User: A tryptophan stands out on one strand of this target, a DUF6879 domain-containing protein from Streptomycetaceae. What does the surface around it want from an 89-residue minibinder?

Target: MTDRGKQVSRVHVLTSPLTDYLRYELAAYPGDITAGETIGILDKAEQDVTGLPDHDFWLFDDRDVYRMHYAPEGAFTGAELLPAHRLAEYRGYRDRALAEAVPFADYWERHH

Starting binder: ERLRVALLREALTREDERRVESFYRELAAGRPGRLRPRSNRDPKLAVLAQALFRALGGRPASLSSEDVARAVRRVARESPGLYFSFRLR

This is the structural model for those sequences.
């Protein structure tokens, strides 16, 4: 077995043109990448995301799916462990998101 | 002394440890599936608490605060695992 199970990765779904808030947030991502995180961008202005979730989630150890909940104003309100039968569905979302996302460095070069 | 946790990419503060402990205790007590964090760091801390809960076999709420803190440090030291985050917020 390779070391693939020790990756940390993120796909951030957004819509360009970038707001000042998003530009500030994305400007911090090179540091996260240097620390070892893989970051991809799905820009809804450039790509079709139909069929991907409309909510945040984490997939931990390729096994546990946590749906993240936020109040309308953006405050985090909870993490929900989803039932085991949802795992295959969310593995699919992860795989598609990773395959279709633009690597952050390429995205940033075009949009900053 | 602070521990680095792969999920956070940051050293744990004492406040972080207390929050992980609080989330863990709610899980161990069998409370409803929504955790109630109080800061923007809390999503990752809630996920870490769930990982600890699974690693410790879902031990009951009778675990002492020190047992939970020790488990947090053990998980942070031994294996971060594979993590994927899908983010719109």
């Amino acid at each position: 077995m390779t070391d693939r199970g020790k990756q940390v990765s993120r796909v951030h779904v957004l819509t360009s043109p970038l707001t000042d808030y998003l530009r500030y947030e994305l400007a911090a991502y090179p540091g996260d990448i240097t620390a070892g995180e893989t970051i991809g961008i799905l820009d809804k202005a450039e790509q079709d995301v139909t069929g991907l979730p409309d909510h945040d989630f984490w997939l931990f150890d390729d096994r546990d799916v946590y749906r993240m909940h936020y109040a309308p104003e953006g405050a985090f309100t909870g993490a929900e462990l989803l039932p085991a039968h949802r795992l295959a569905e969310y593995r699919g979302y992860r795989d598609r998101a990773l395959a279709e996302a633009v690597p952050f460095a390429d995205y940033w070069e075009r949009h900053h | 002394e602070r521990l680095r946790v792969a999920l956070l990419r940051e050293a744990l503060t004492r406040e972080d440890e207390r929050r992980v402990e609080s989330f863990y205790r709610e899980l161990a007590a069998g409370r409803p599936g929504r955790l109630r964090p109080r800061s923007n760091r809390d999503p990752k801390l809630a996920v870490l608490a769930q990982a600890l809960f699974r690693a410790l076999g879902g031990r009951p709420a009778s675990l002492s605060s020190e047992d939970v803190a020790r488990a947090v440090r053990r998980v942070a030291r031994e294996s971060p695992g594979l993590y994927f985050s899908f983010r719109l917020r």

Advisor: Edits to the binder can suggest that. Every structure and effect on binding here comes from computation, not experiment.

User: What do Tyr83Gln and Phe86His do?

Advisor: The variant ranks worse than the start. Both strand positions become more polar, but neither design docks reliably, so contacts cannot explain it.

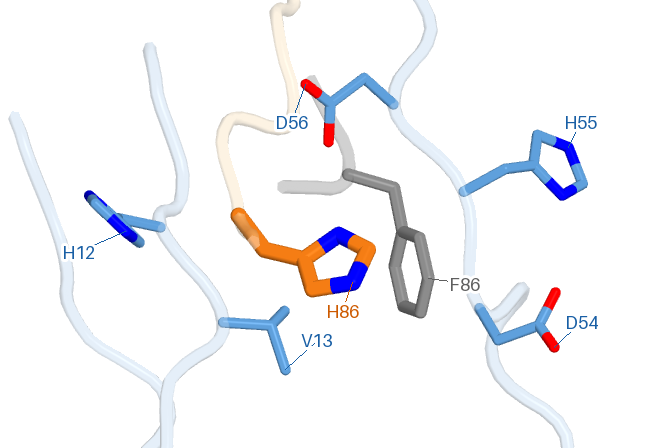
Phe86His near target His12 and Val13, with the old binder overlaid on the new pose, the old side chain gray, the new orange and the target blue. In every panel, a dashed line is a polar contact in that particular model; the text goes by what most predictions agree on, which may be fewer bonds.

User: And Leu82Asn with Tyr83Thr?

Advisor: It ranks about the same, still without a dependable pose. The start remains the working design.

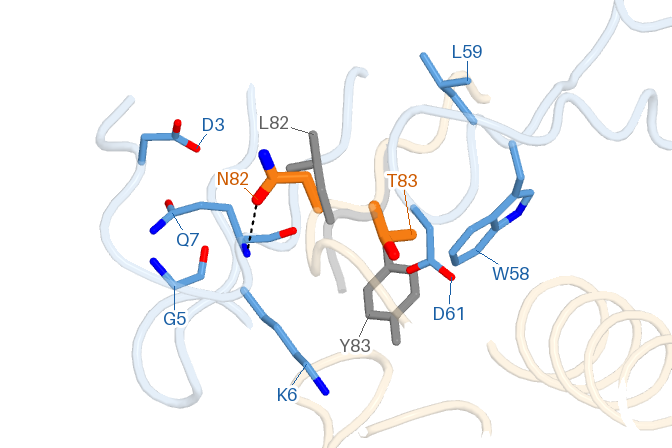
Leu82Asn and Tyr83Thr near target Gln7, Trp58 and Asp61.

User: What about Phe84Ile and Arg89His?

Advisor: That pair ranks worse. The binder's placement is too uncertain to say why.

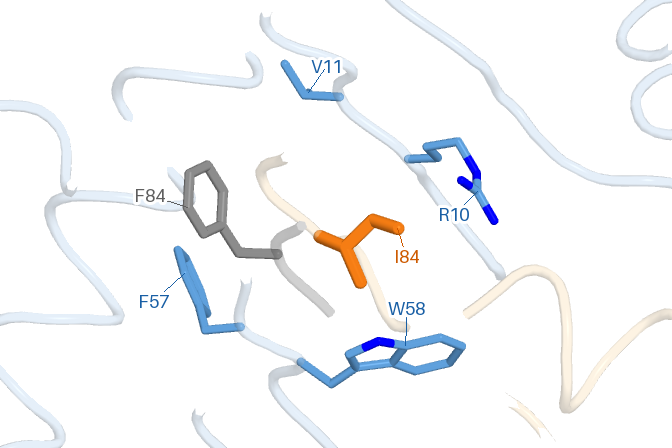
Phe84Ile near target Val11 and Phe57, with the old binder overlaid on the new pose.

User: Lys44Glu and Leu82Ile?

Advisor: This ranks far better and becomes the working design. A credible pose appears, with binder Glu44, on a helix, against target Trp58. Binder Ile82, on the strand, makes backbone hydrogen bonds with target Asp61 and Asp62. Either edit could be responsible.

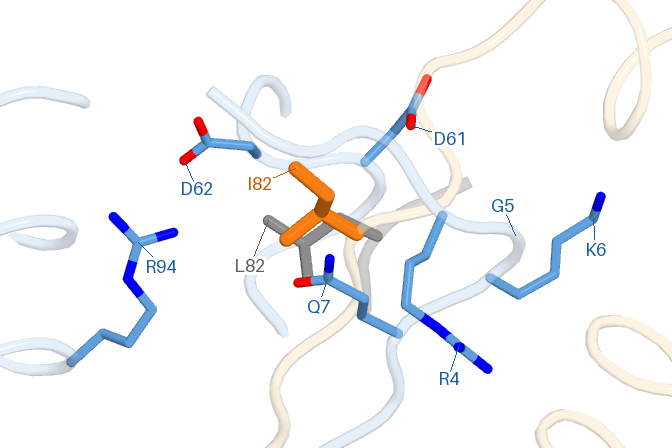
Leu82Ile near target Asp61 and Asp62.

User: How do Pro43Tyr, Ala46Leu and Ile82Thr fare?

Advisor: They rank far worse, and the pose becomes uncertain again. In the working design, Pro43 and Ala46 rest against target Phe76, so larger side chains may fit poorly there, though Ile82Thr could also contribute.

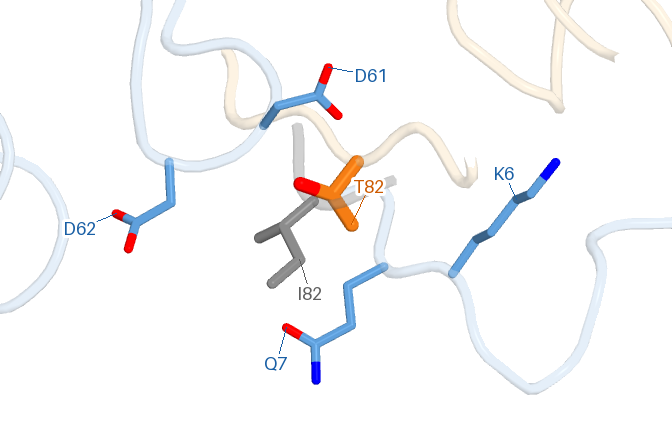
Ile82Thr near target Gln7, Asp61 and Asp62.

User: What of Arg2Pro, Asn40Ala and Ala51Arg?

Advisor: The variant ranks better, and all three edits carry forward. Like the alanine, binder Arg51 touches target Phe60, but it adds a salt bridge to Asp61, which may help. Binder Pro2 only grazes target Asp32, and position 40 has no lasting contact either way. Contacts also change elsewhere, leaving the cause open.

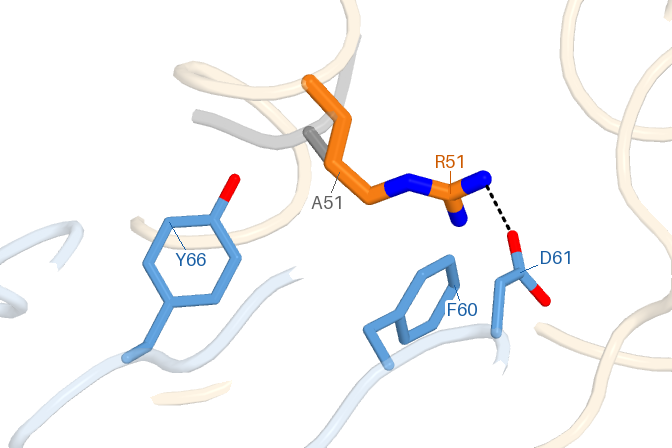
Ala51Arg near target Phe60, Asp61 and Tyr66.

User: Tyr83Ala with Phe86Ile?

Advisor: Together they rank far worse. Backbone pairing with the target's strands survives, but binder position 83 loses target Val8, while position 86 loses target Leu52, Pro53 and Ala97 and picks up Val11 and Asp56. The rings probably fill space that smaller side chains cannot.

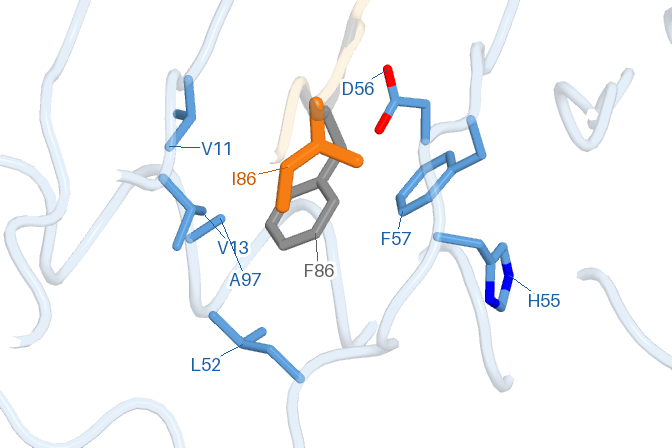
Phe86Ile near target Val11, Val13 and Phe57.

User: And Glu44Arg with Leu88Val?

Advisor: This ranks far worse. Binder Val88 keeps the leucine's partners, whereas Arg44 nearly loses target Trp58. That suggests the charge reversal is the problem, without isolating it.

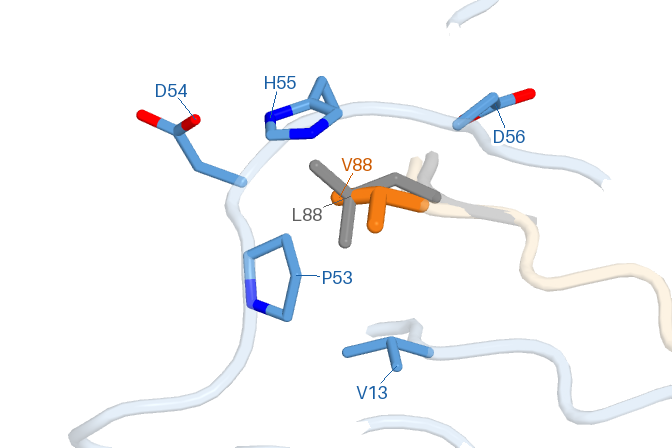
Leu88Val near target Val13, Asp54 and His55.

User: What happens with Thr13Asp, Val47Ile and Ser65Asp?

Advisor: The ranking is far worse. Binder Ile47 keeps target Trp58, Tyr66 and Met68 and adds Phe60, while positions 13 and 65 still make no stable contact. Binder Asp42 loses target Phe76, but the contacts offer no clear explanation for so large a drop.

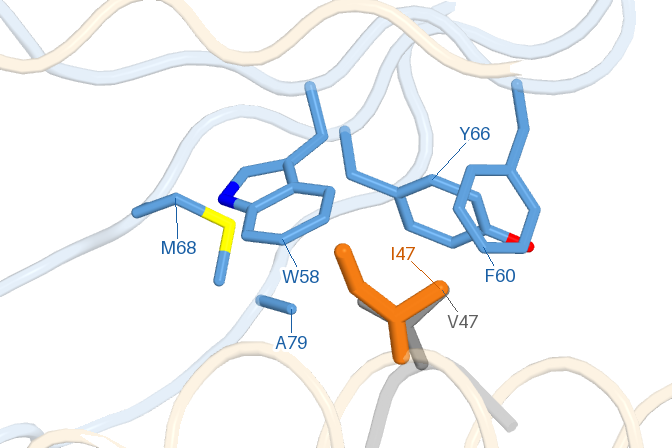
Val47Ile near target Trp58, Phe60, Tyr66 and Met68.

User: Arg51Ala and Phe84Ile?

Advisor: They rank far worse than the working design. Binder Phe84 nestles among target Val11, Phe57, Leu59 and Leu98, whereas isoleucine only skims the surface and loses the backbone bond to Leu59. Emptying that hydrophobic pocket is probably costly, although binder position 51 also gives up its salt bridge and packing.

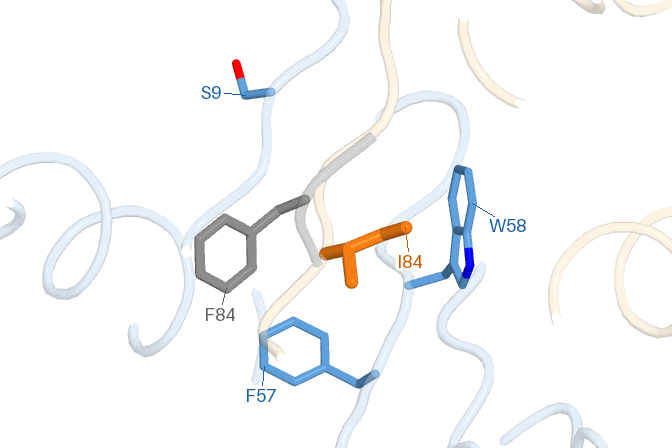
Phe84Ile near target Ser9, Phe57 and Trp58, with the old binder overlaid on the new pose.

User: How about Glu44Arg with Ala46Pro?

Advisor: It ranks far worse, with no reliable pose. The original residues touch target Trp58 and Phe76, respectively. Proline lacks a backbone NH and may disturb this helix, but its effect cannot be separated from the arginine's.

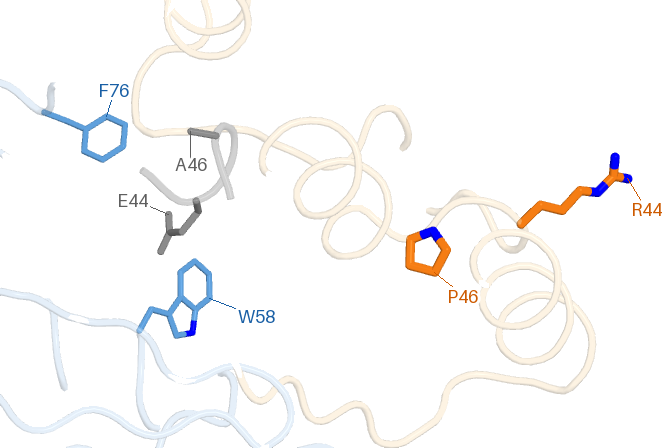
Glu44Arg and Ala46Pro near target Trp58 and Phe76, with the variant overlaid on the earlier pose.

User: Arg51Gln and Leu88Pro?

Advisor: This variant ranks far better and is now the working design. Binder Pro88 lies along target Asp54, His55 and Asp56, giving up Val13 and a hydrogen bond to Asp56; its rigid ring may steady the binder's tail. Binder Gln51 only brushes target Phe60 and Tyr66, so the arginine's salt bridge appears dispensable. Elsewhere, binder Glu1 gains a salt bridge to target Arg10, and binder Pro2 settles onto target Trp58 and Phe60. Neither edit can take sole credit.

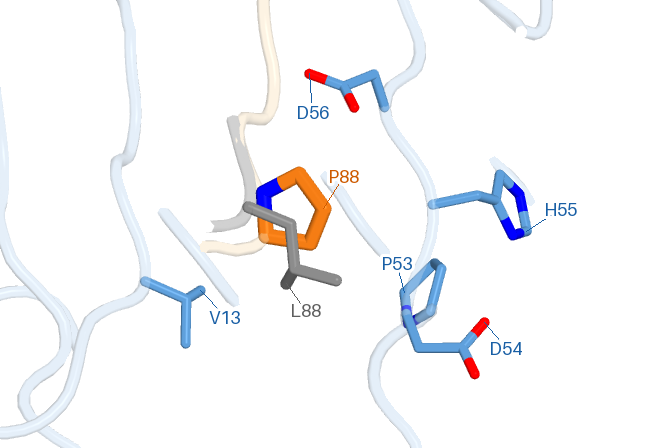
Leu88Pro near target Asp54, His55 and Asp56.

User: What do Pro80Ile and Phe84Met do?

Advisor: They rank far worse, and the pose moves. Binder position 80 trades packing against target Asp61 for hydrogen bonds. Binder Met84 keeps target Val11 and Phe57 but loses Leu59 and Leu98, so a flexible chain may be a poor substitute for the flat ring.

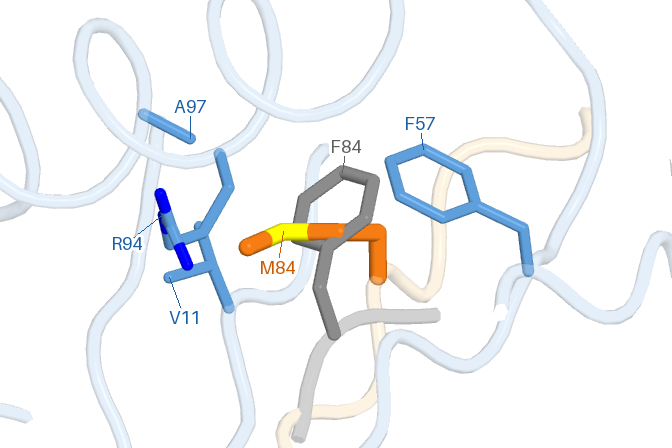
Phe84Met near target Val11, Phe57 and Arg94, with the old binder overlaid on the new pose.

User: And Leu7Ala with Ala46Leu?

Advisor: That ranks far worse. Binder position 7 loses faint contacts with target Met1 and Arg4, while binder Leu46 reaches beyond target Phe76 to Gly78 and Ala79. The pose shifts, parting binder Glu1 from target Arg10 and binder Pro2 from target Trp58. The added bulk may displace the helix.

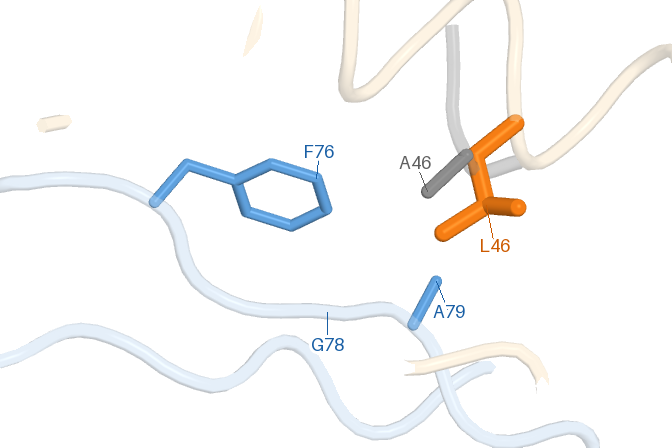
Ala46Leu near target Phe76, Gly78 and Ala79.

User: Leu3Phe and Phe86Tyr?

Advisor: The pair ranks far worse. Binder Tyr86 gains a hydrogen bond to the backbone of target Pro53 but loses Leu52. Binder Phe3 loses the leucine's contact with target Val8, and its neighbors let go of target Arg10 and Trp58. The trouble could be a hydroxyl in a largely nonpolar pocket, the loosened N-terminus, or both.

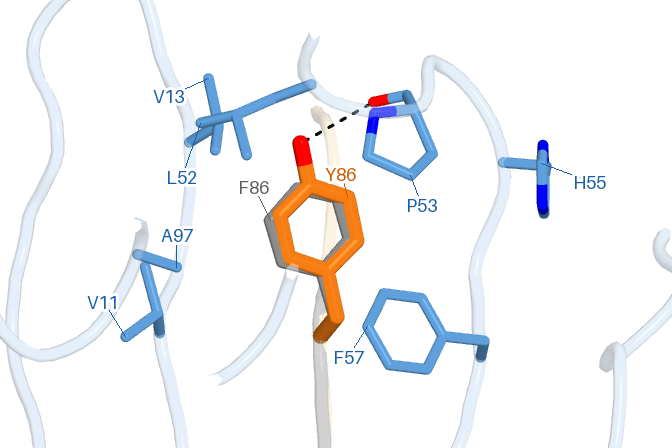
Phe86Tyr near target Leu52, Pro53 and Phe57.

User: What about Gly33Trp and Arg87Leu?

Advisor: This one ranks far worse. Binder Trp33 meets target Ala79, where glycine only grazes Thr77. Binder Leu87 keeps the backbone pairing and the contact with target His12, but cannot form arginine's salt bridge to Glu25. The lost charge may matter, as may replacing a flexible loop glycine.

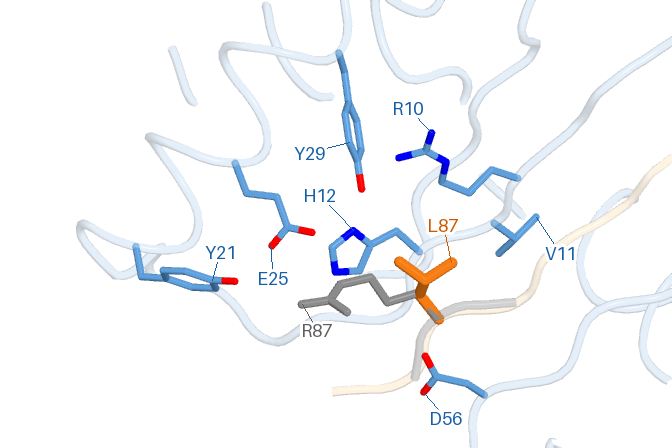
Arg87Leu near target Arg10, His12 and Glu25.

User: Which design is best overall?

Advisor: The working design, which differs from the start by Arg2Pro, Asn40Ala, Lys44Glu, Ala51Gln, Leu82Ile and Leu88Pro. It ranks far better than the start and has a confidently predicted interface.

Its sequence: EPLRVALLREALTREDERRVESFYRELAAGRPGRLRPRSARDPELAVLAQQLFRALGGRPASLSSEDVARAVRRVARESPGIYFSFRPR

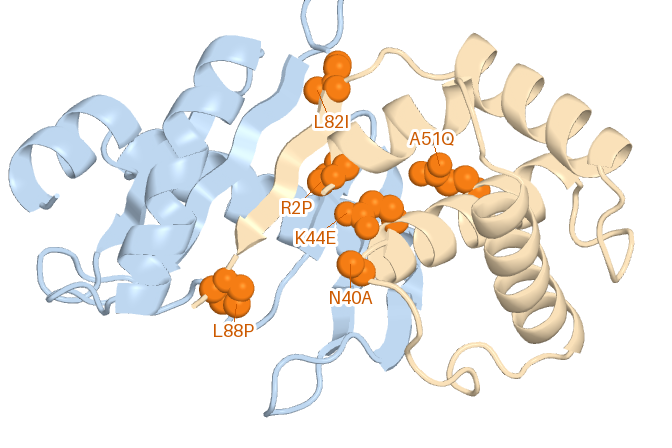
The final complex, with the target pale blue, the binder pale orange and side chains that differ from the start as orange spheres.

User: So what does this target want?

Advisor: The predictions favor a binder strand, residues 82 to 87, that pairs its backbone with target strands on both sides. On it, they favor aromatic Tyr83, phenylalanines at 84 and 86 to fill hydrophobic pockets, and positive Arg87 facing target Glu25, followed by proline at 88.

On the binder's helix, they favor compact Pro43, Ala46 and Val47, along with Glu44, over the aromatic patch around target Trp58 and Phe76. At the N-terminus, binder Pro2 helps cover that tryptophan and Glu1 pairs with target Arg10.

They disfavor replacing the strand's rings, adding bulk or proline at binder position 46, and arginine at 44. Since every variant combines edits, these preferences are inferences. A new local contact is also a poor guide alone, as several variants gain one and still rank far worse.